# Fitting a nanobody to the strands of an RNA recognition motif

A β-sheet offers a binder few deep pockets, so a grip has to be assembled from shallow hydrophobic contacts while nearby polar groups keep their partners. That is the problem posed by the RRM domain of zebrafish (Danio rerio) RNA-binding protein 44.

Target sequence: SLLCITCLPGNITEHEVLLWFEKYNPTNVCISAFSNNTRAAIVYLKSYIDAKAAVEDLNGRSLQGHAVQVVHLSG

Starting nanobody, numbered sequentially rather than by an antibody scheme: EVQLQASGGGLVQPGGSLRLSCAASGITLSDYILSWYRQAPGKQREVVATIYLHDFILYQDSVEGRFTISRDMAKNTVYLQMNSLKPEDTAVYFCNALKIGDEKEDYWGQGTQVTVSS

The two are predicted to dock like this:
């Protein structure tokens, strides 16, 4: 399962994103889009159940003062 | 060998249109997250549009409504249709293909210059 996280701070790192999702057992993370002011990241999770739980928990939450969006890229 | 070949740039007047193409060889684009980036002189490279798996699409605020990203699986090509062009759209445009799972693949094309000037 892949999650797309948008509206992240422009200086966010892959490690910080990984820590934010650690409860849901992510296995890989990368910054998938970047600009001066914001970033998007992709989080890879093996468990579909964990991915759904992460979206329900984290979508719309604030990270470093930014309201982030979490979207499940499901097939 | 993986190659992404970007083309379609040029000189255009404000309000004009261009269509950028990025043809891929060595990979099948259906498995990849596809993006167009641009870099203006003296600025950092920035995302313009991304098409994710299952056709979830995001645009930079400054281009939404004017630019359209699309892909053609039969031609293994991703496109950027740019309408209502403005001088601030002047940049070198790059295509990117990203696949993530247990391993990460990240490929970049050569840039194509877009110049919007009267």
């Amino acid at each position: 399962s892949l999650l797309c996280i948008t509206c992240l701070p422009g200086n966010i790192t892959e490690h910080e994103v990984l820590l934010w999702f650690e409860k849901y057992n992510p296995t890989n993370v990368c910054i998938s889009a970047f600009s001066n002011n914001t970033r998007a990241a992709i989080v890879y999770l093996k468990s579909y159940i964990d991915a759904k739980a992460a979206v329900e928990d984290l979508n719309g939450r604030s990270l470093q003062g930014h309201a982030v969006q979490v979207v499940h890229l499901s097939g | 060998e993986v190659q992404l070949q970007a083309s379609g740039g040029g000189l255009v007047q404000p309000g004009g249109s261009l269509r950028l193409s990025c043809a891929a060889s060595g990979i099948t684009l259906s498995d990849y997250i596809l993006s167009w980036y641009r870099q203006a002189p003296g600025k950092q490279r920035e995302v313009v549009a991304t098409i994710y798996l299952h056709d979830f699409i995001l645009y930079q605020d400054s281009v939404e409504g004017r630019f359209t990203i699309s892909r053609d699986m039969a031609k293994n090509t991703v496109y950027l249709q740019m309408n209502s062009l403005k001088p601030e759209d002047t940049a070198v445009y790059f295509c990117n293909a990203l696949k993530i799972g247990d391993e990460k693949e990240d490929y970049w094309g050569q840039g194509t210059q877009v110049t919007v000037s009267s």

Every structure and binding effect described here is a computed prediction, not a measurement.

In the starting model, binder Ile33 (CDR1), Tyr52 and Phe56 (CDR2) cover a strand patch formed by target Cys4, Ile42 and Leu73. Framework Val47 meets the target loop at Ala33 and Phe34, while CDR3 reaches target Leu2, Asn28 to Cys30, and Lys46. Each round mutates the best design so far.

## CDR2 and CDR3 against the strands

Round 1 tests L53H in CDR2, where the leucine only grazes target Leu2. Put simply, the mutation is predicted to make the binder stick far less tightly, and it is dropped. The variant has no reliable placement on the target, a loss that so faint a contact does not explain.

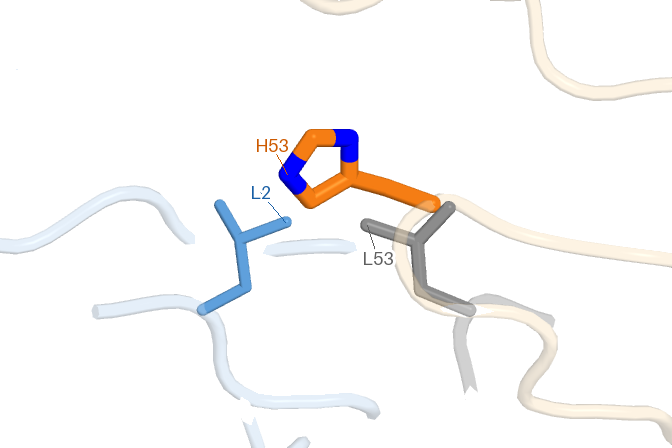
L53H near target Leu2, with the old side chain gray, the new one orange and target residues blue. These views use one predicted model apiece and draw its polar contacts as dashes; the text goes by what most predictions agree on, which may be fewer bonds.

Round 2 makes I100L in CDR3, whose isoleucine rests on target Leu2, Asn28 and Val29. Predicted binding is far worse than that of the best design so far, so isoleucine stays. No convincing complex emerges. Leucine merely moves a branch one carbon outward, which suggests that shape matters here, at least with these neighbors.

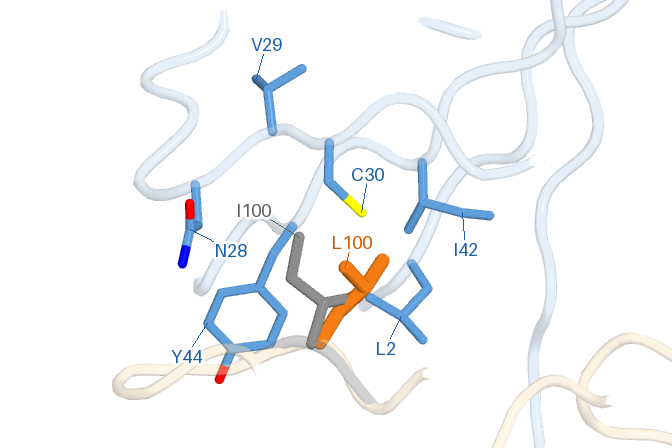
I100L among target Leu2, Asn28, Val29 and Ile42.

Round 3 combines G101L+E103Y in CDR3. Gly101 hydrogen-bonds through its backbone to target Asn28, which Glu103 just brushes. When the pair is introduced, modelled binding declines steeply, and both are discarded. The binder's position becomes uncertain. Added bulk may disturb the loop, but neither mutation can be blamed alone.

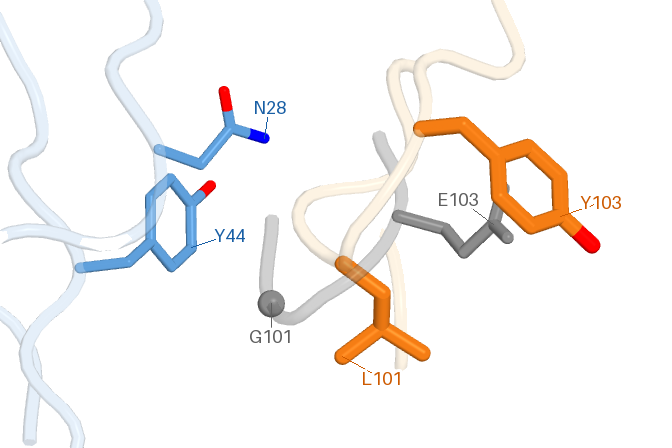
G101L+E103Y beside target Asn28 and Tyr44.

Round 4 brings L58Y+D102I. Leu58 in CDR2 lightly touches target Cys4 and Thr6, and Asp102 in CDR3 forms a salt bridge with target Lys46. This variant is expected to bind far less avidly, so the starting design stands. No dependable arrangement is found. Isoleucine cannot pair with a charge, though the larger residue at 58 could also be responsible.

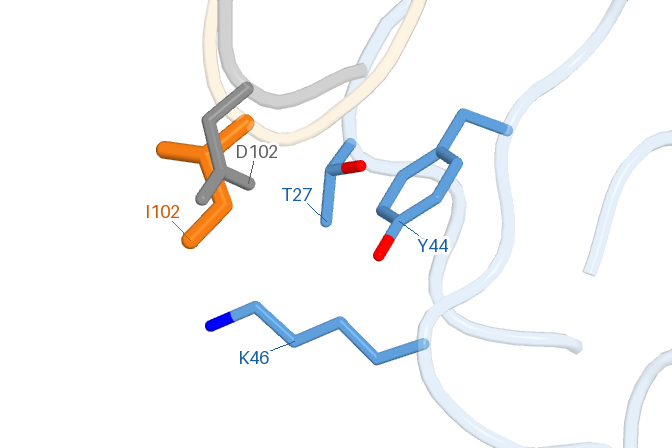
D102I near target Thr27, Tyr44 and Lys46.

## Around target Asn28 and Phe34

Round 5 pairs Y59F+G101T. Tyr59 in CDR2 has no lasting target contact, while Gly101 makes its backbone bond to target Asn28. The pair is predicted to make the binder stick more tightly, and both mutations are carried forward. Thr101 keeps that bond and adds packing against target Tyr44, whereas Phe59 only skims target Phe34. Threonine's small, branched side chain may also steady CDR3, but this round cannot divide the credit.

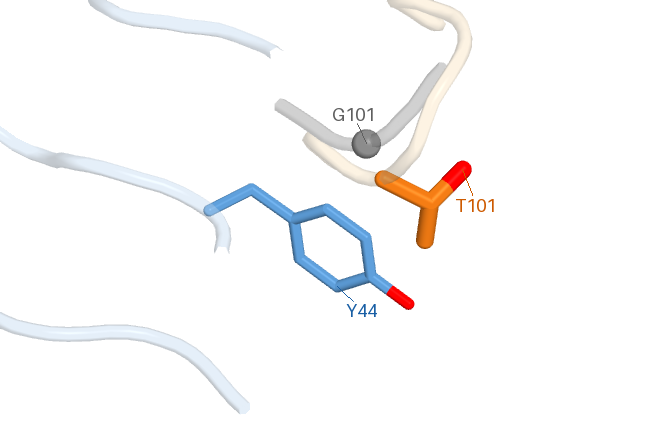
G101T next to target Tyr44.

Round 6 tries D102Y. The aspartate now hydrogen-bonds to target Thr27 as well as lying against Lys46 in its salt bridge. Computed binding is worse than that of the best design so far, and aspartate is retained. Tyrosine packs against target Thr27, Tyr44 and Lys46 and makes a backbone hydrogen bond to Asn28. That extra surface apparently cannot repay the lost charge pair and the bond to Thr27.

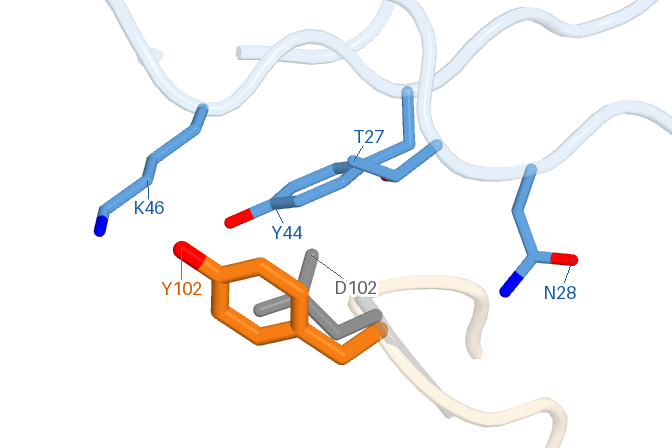
D102Y among target Thr27, Asn28, Tyr44 and Lys46.

Round 7 introduces I100Y, replacing a side chain that sits against target Leu2 and Asn28. With this mutation, predicted binding declines sharply, and it is rejected. The model cannot settle on a complex, plausibly because an aromatic ring is too large for this space.

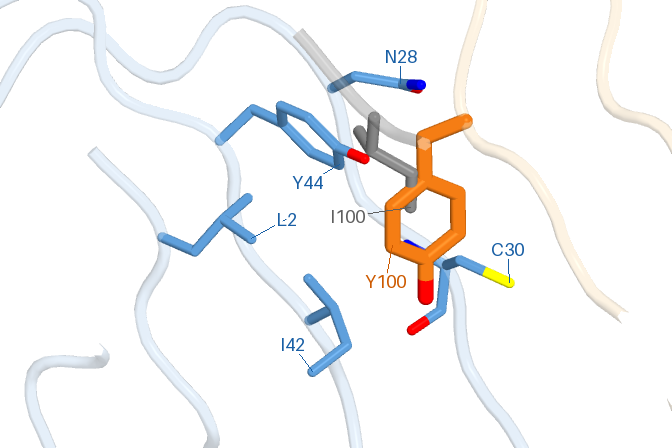
I100Y near target Leu2, Asn28, Cys30 and Ile42.

Round 8 makes F59Y+E103T, at residues that barely reach target Phe34 and Asn28, respectively. The variant is expected to bind about as well as the best design so far, which stays unchanged. Both new residues remain just as peripheral. Since restoring Tyr59 carries no evident cost in this pairing, Thr101 is the likelier source of the gain in round 5.

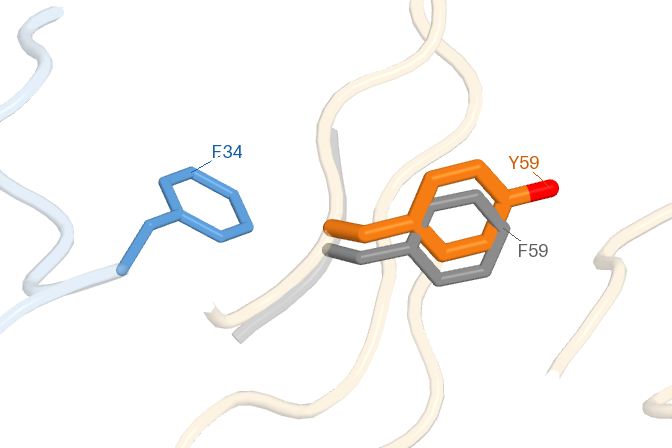
F59Y beside target Phe34.

Round 9 tests T50Q+L98I. Thr50 in CDR2 leans on target Phe34, and Leu98 in CDR3 is now at the fringe of target Cys30. Put simply, the modelled binder sticks less tightly, so neither is kept. Gln50 trades the Phe34 packing for a hydrogen bond to target Ser32, while Ile98 stays marginal. Binder Val47 gains contacts with target Ser32 and Ala33, and Phe56 with target Val71, but framework Asp61 loses its backbone bond to Phe34 and its packing on Ser35. This rearranged hold on the target loop may be the cost.

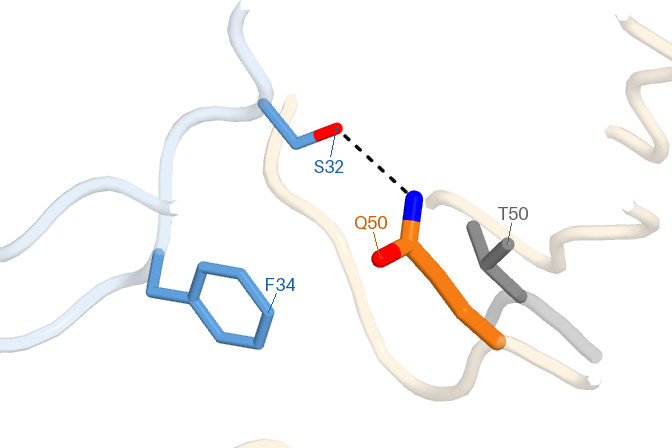
T50Q near target Ser32 and Phe34.

## The patch around target Ile42 and Leu73

Round 10 combines Y52W+I100L. Tyr52 lies on target Ile42 and Leu73, and Ile100 on target Leu2 and Asn28. Expected binding is far worse than that of the best design so far, and the pair is set aside. No trustworthy structure of the complex results. Tryptophan may overcrowd the patch, though its effect cannot be separated from leucine's here.

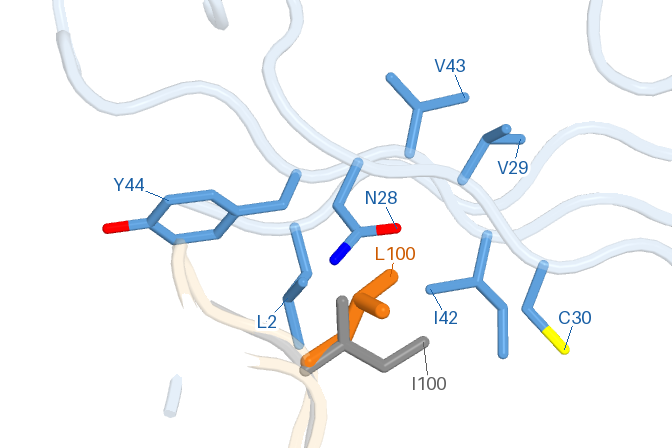
I100L with target Leu2, Asn28, Ile42 and Tyr44.

Round 11 makes Y52V, shrinking the side chain that spans target Ile42 and Leu73. When it is introduced, computed binding declines, so tyrosine remains. Valine reaches only Leu73, and firmer packing of binder Leu98 on target Cys30 does not compensate. The position seems to need enough reach to cover both hydrophobic residues.

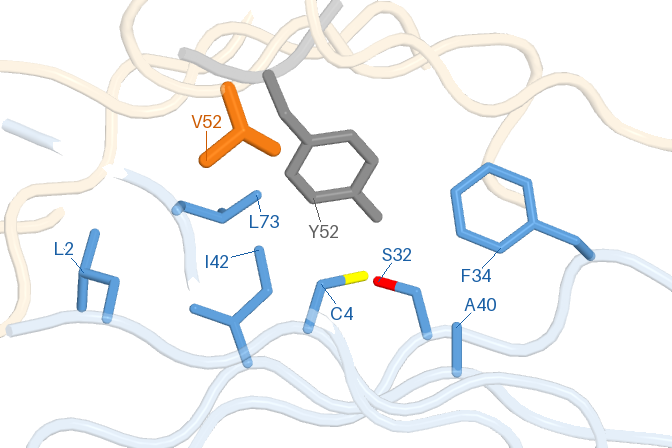
Y52V near target Cys4, Ile42 and Leu73.

Round 12 tests I100L alone, with Ile100 still against target Leu2 and Asn28. The variant is predicted to bind more avidly and becomes the best design so far. Leucine keeps both contacts and extends to target Val29 and Ile42, while binder Phe56 picks up target Thr6.

This same mutation fared very poorly in round 2, before Phe59 and Thr101 were present. One reading is that neighboring Thr101 holds the loop where leucine can fit. The result also points to tryptophan as the difficulty in round 10.

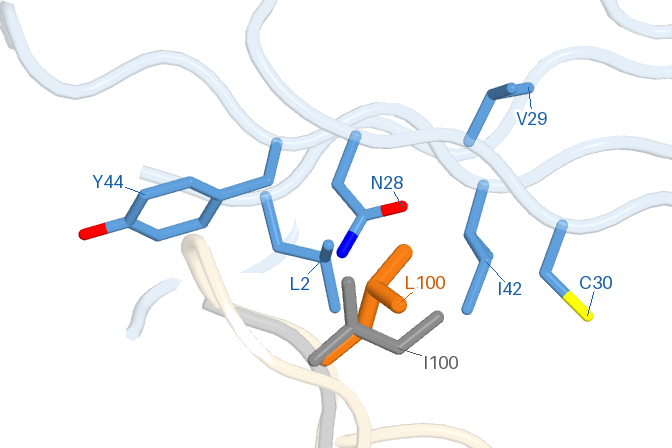
I100L facing target Leu2, Asn28, Val29 and Ile42.

Round 13 brings L53H+H54K in CDR2. Leu53 makes glancing contact with target Leu2 and Leu73 to Gly75, while His54 packs against and hydrogen-bonds to target Ser74. The pair is predicted to make the binder stick more tightly, and both are adopted. His53 settles onto target Leu73 and Ser74, Lys54 only brushes target His72 and Leu73, and binder Asp102 loses its packing on target Lys46 but keeps the salt bridge.

Histidine at 53 seems to take over the surface that His54 vacates. That could explain the contrast with round 1, where His54 was still present, although the rest of the binder has changed too.

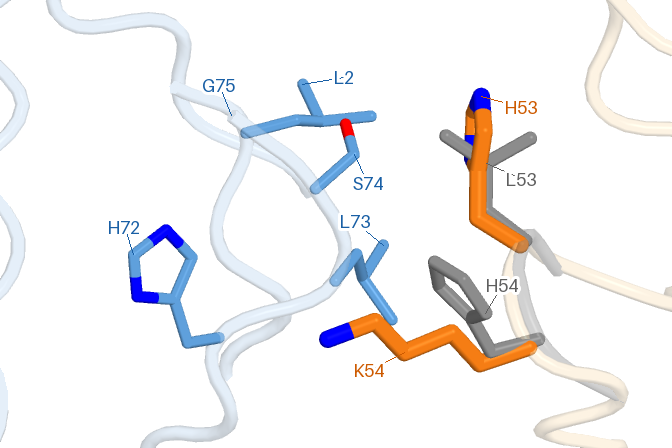
L53H+H54K beside target His72, Leu73 and Ser74.

## Contacts with target Thr6, Phe34 and Asn28

Round 14 tries L58N+D102F. Leu58 now packs between target Thr6 and Phe34, and Asp102 bonds to target Thr27, Asn28 and Lys46. Predicted binding is far worse than that of the best design so far, so both are discarded. The binder has no well-defined position. One mutation makes a hydrophobic contact polar and the other removes a charge, and either could be costly.

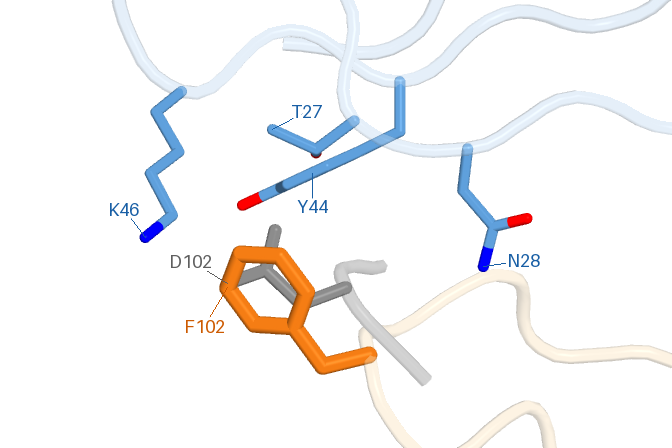
D102F near target Thr27, Asn28, Tyr44 and Lys46.

Round 15 changes only the leucine resting on target Thr6 and Phe34, with L58F. When it is introduced, modelled binding falls steeply, and leucine is kept. Phenylalanine finds no stable contact and the binder shifts, pulling its Thr50 off target Phe34 and its Tyr52 off target Cys4 and Ile42. The rigid ring probably fits poorly where leucine sat, as tyrosine may have in round 4.

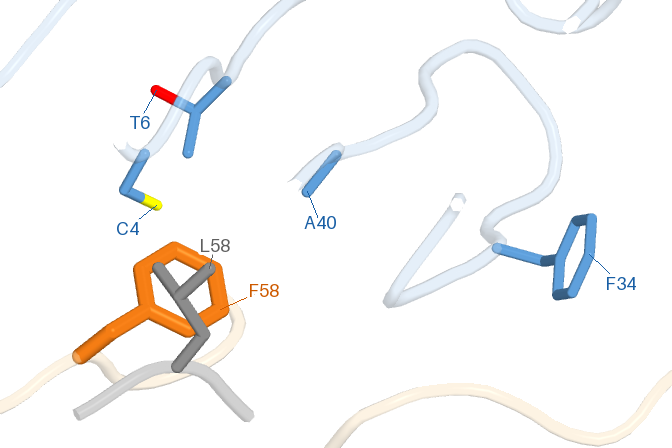
L58F near target Cys4, Thr6 and Phe34.

Round 16 makes L100I+T101G, restoring the original CDR3. Leu100 contacts target Leu2, Asn28, Val29 and Ile42, while Thr101 bonds to Asn28 and packs on Tyr44. The variant is expected to bind far less avidly and is not adopted. No credible complex is obtained, consistent with the two residues anchoring CDR3 together, though their separate shares are unknown.

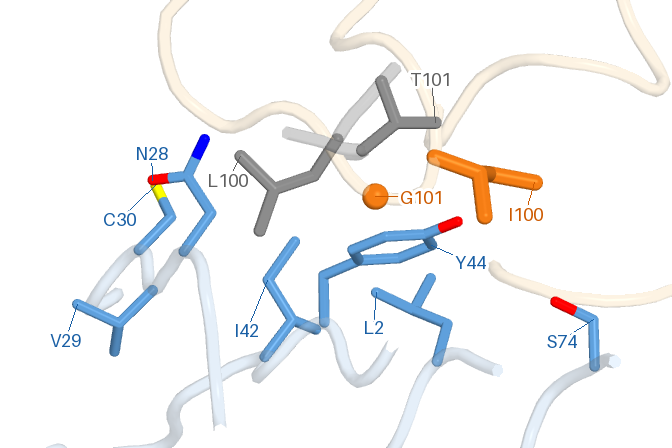
L100I+T101G among target Leu2, Asn28, Ile42 and Tyr44.

## What the target wants from a binder

The best design overall comes from round 13 and carries L53H+H54K+Y59F+I100L+G101T. It is predicted to bind far better than the start, with a confidently modelled interface.

Final sequence: EVQLQASGGGLVQPGGSLRLSCAASGITLSDYILSWYRQAPGKQREVVATIYHKDFILFQDSVEGRFTISRDMAKNTVYLQMNSLKPEDTAVYFCNALKLTDEKEDYWGQGTQVTVSS

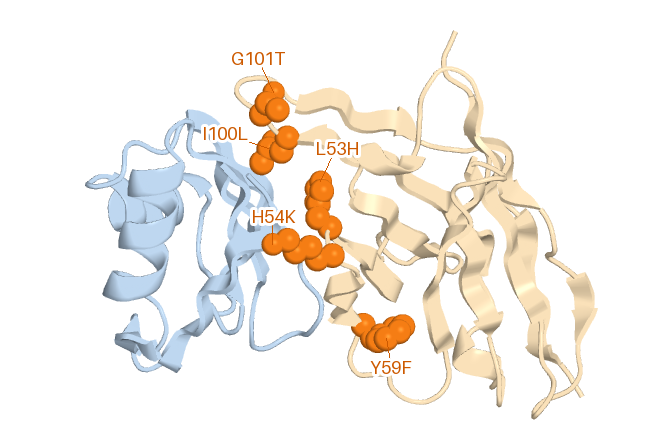
The final complex, with the target pale blue, the binder pale orange and side chains that differ from the start as orange spheres.

The predictions favor hydrophobic cover of the target's strands, closely matched in size. Binder Tyr52 spans target Cys4, Ile42 and Leu73, flanked by Ile33 and Phe56, which were not varied. His53, introduced with Lys54, covers target Leu73 and Ser74. At target Phe34, the favored arrangement has compact Thr50 and aliphatic Leu58, alongside Val47 and the backbone bond from Asp61.

In CDR3, the models prefer leucine at 100 when small, branched Thr101 sits beside it against target Tyr44. They also favor backbone bonds to target Asn28 and a negative charge at 102 facing Lys46. Binder positions 59 and 103 appear more forgiving.

The predictions argue against aromatic rings at 58 and 100, against valine and probably tryptophan at 52, and against trading the Asp102 salt bridge for more packing.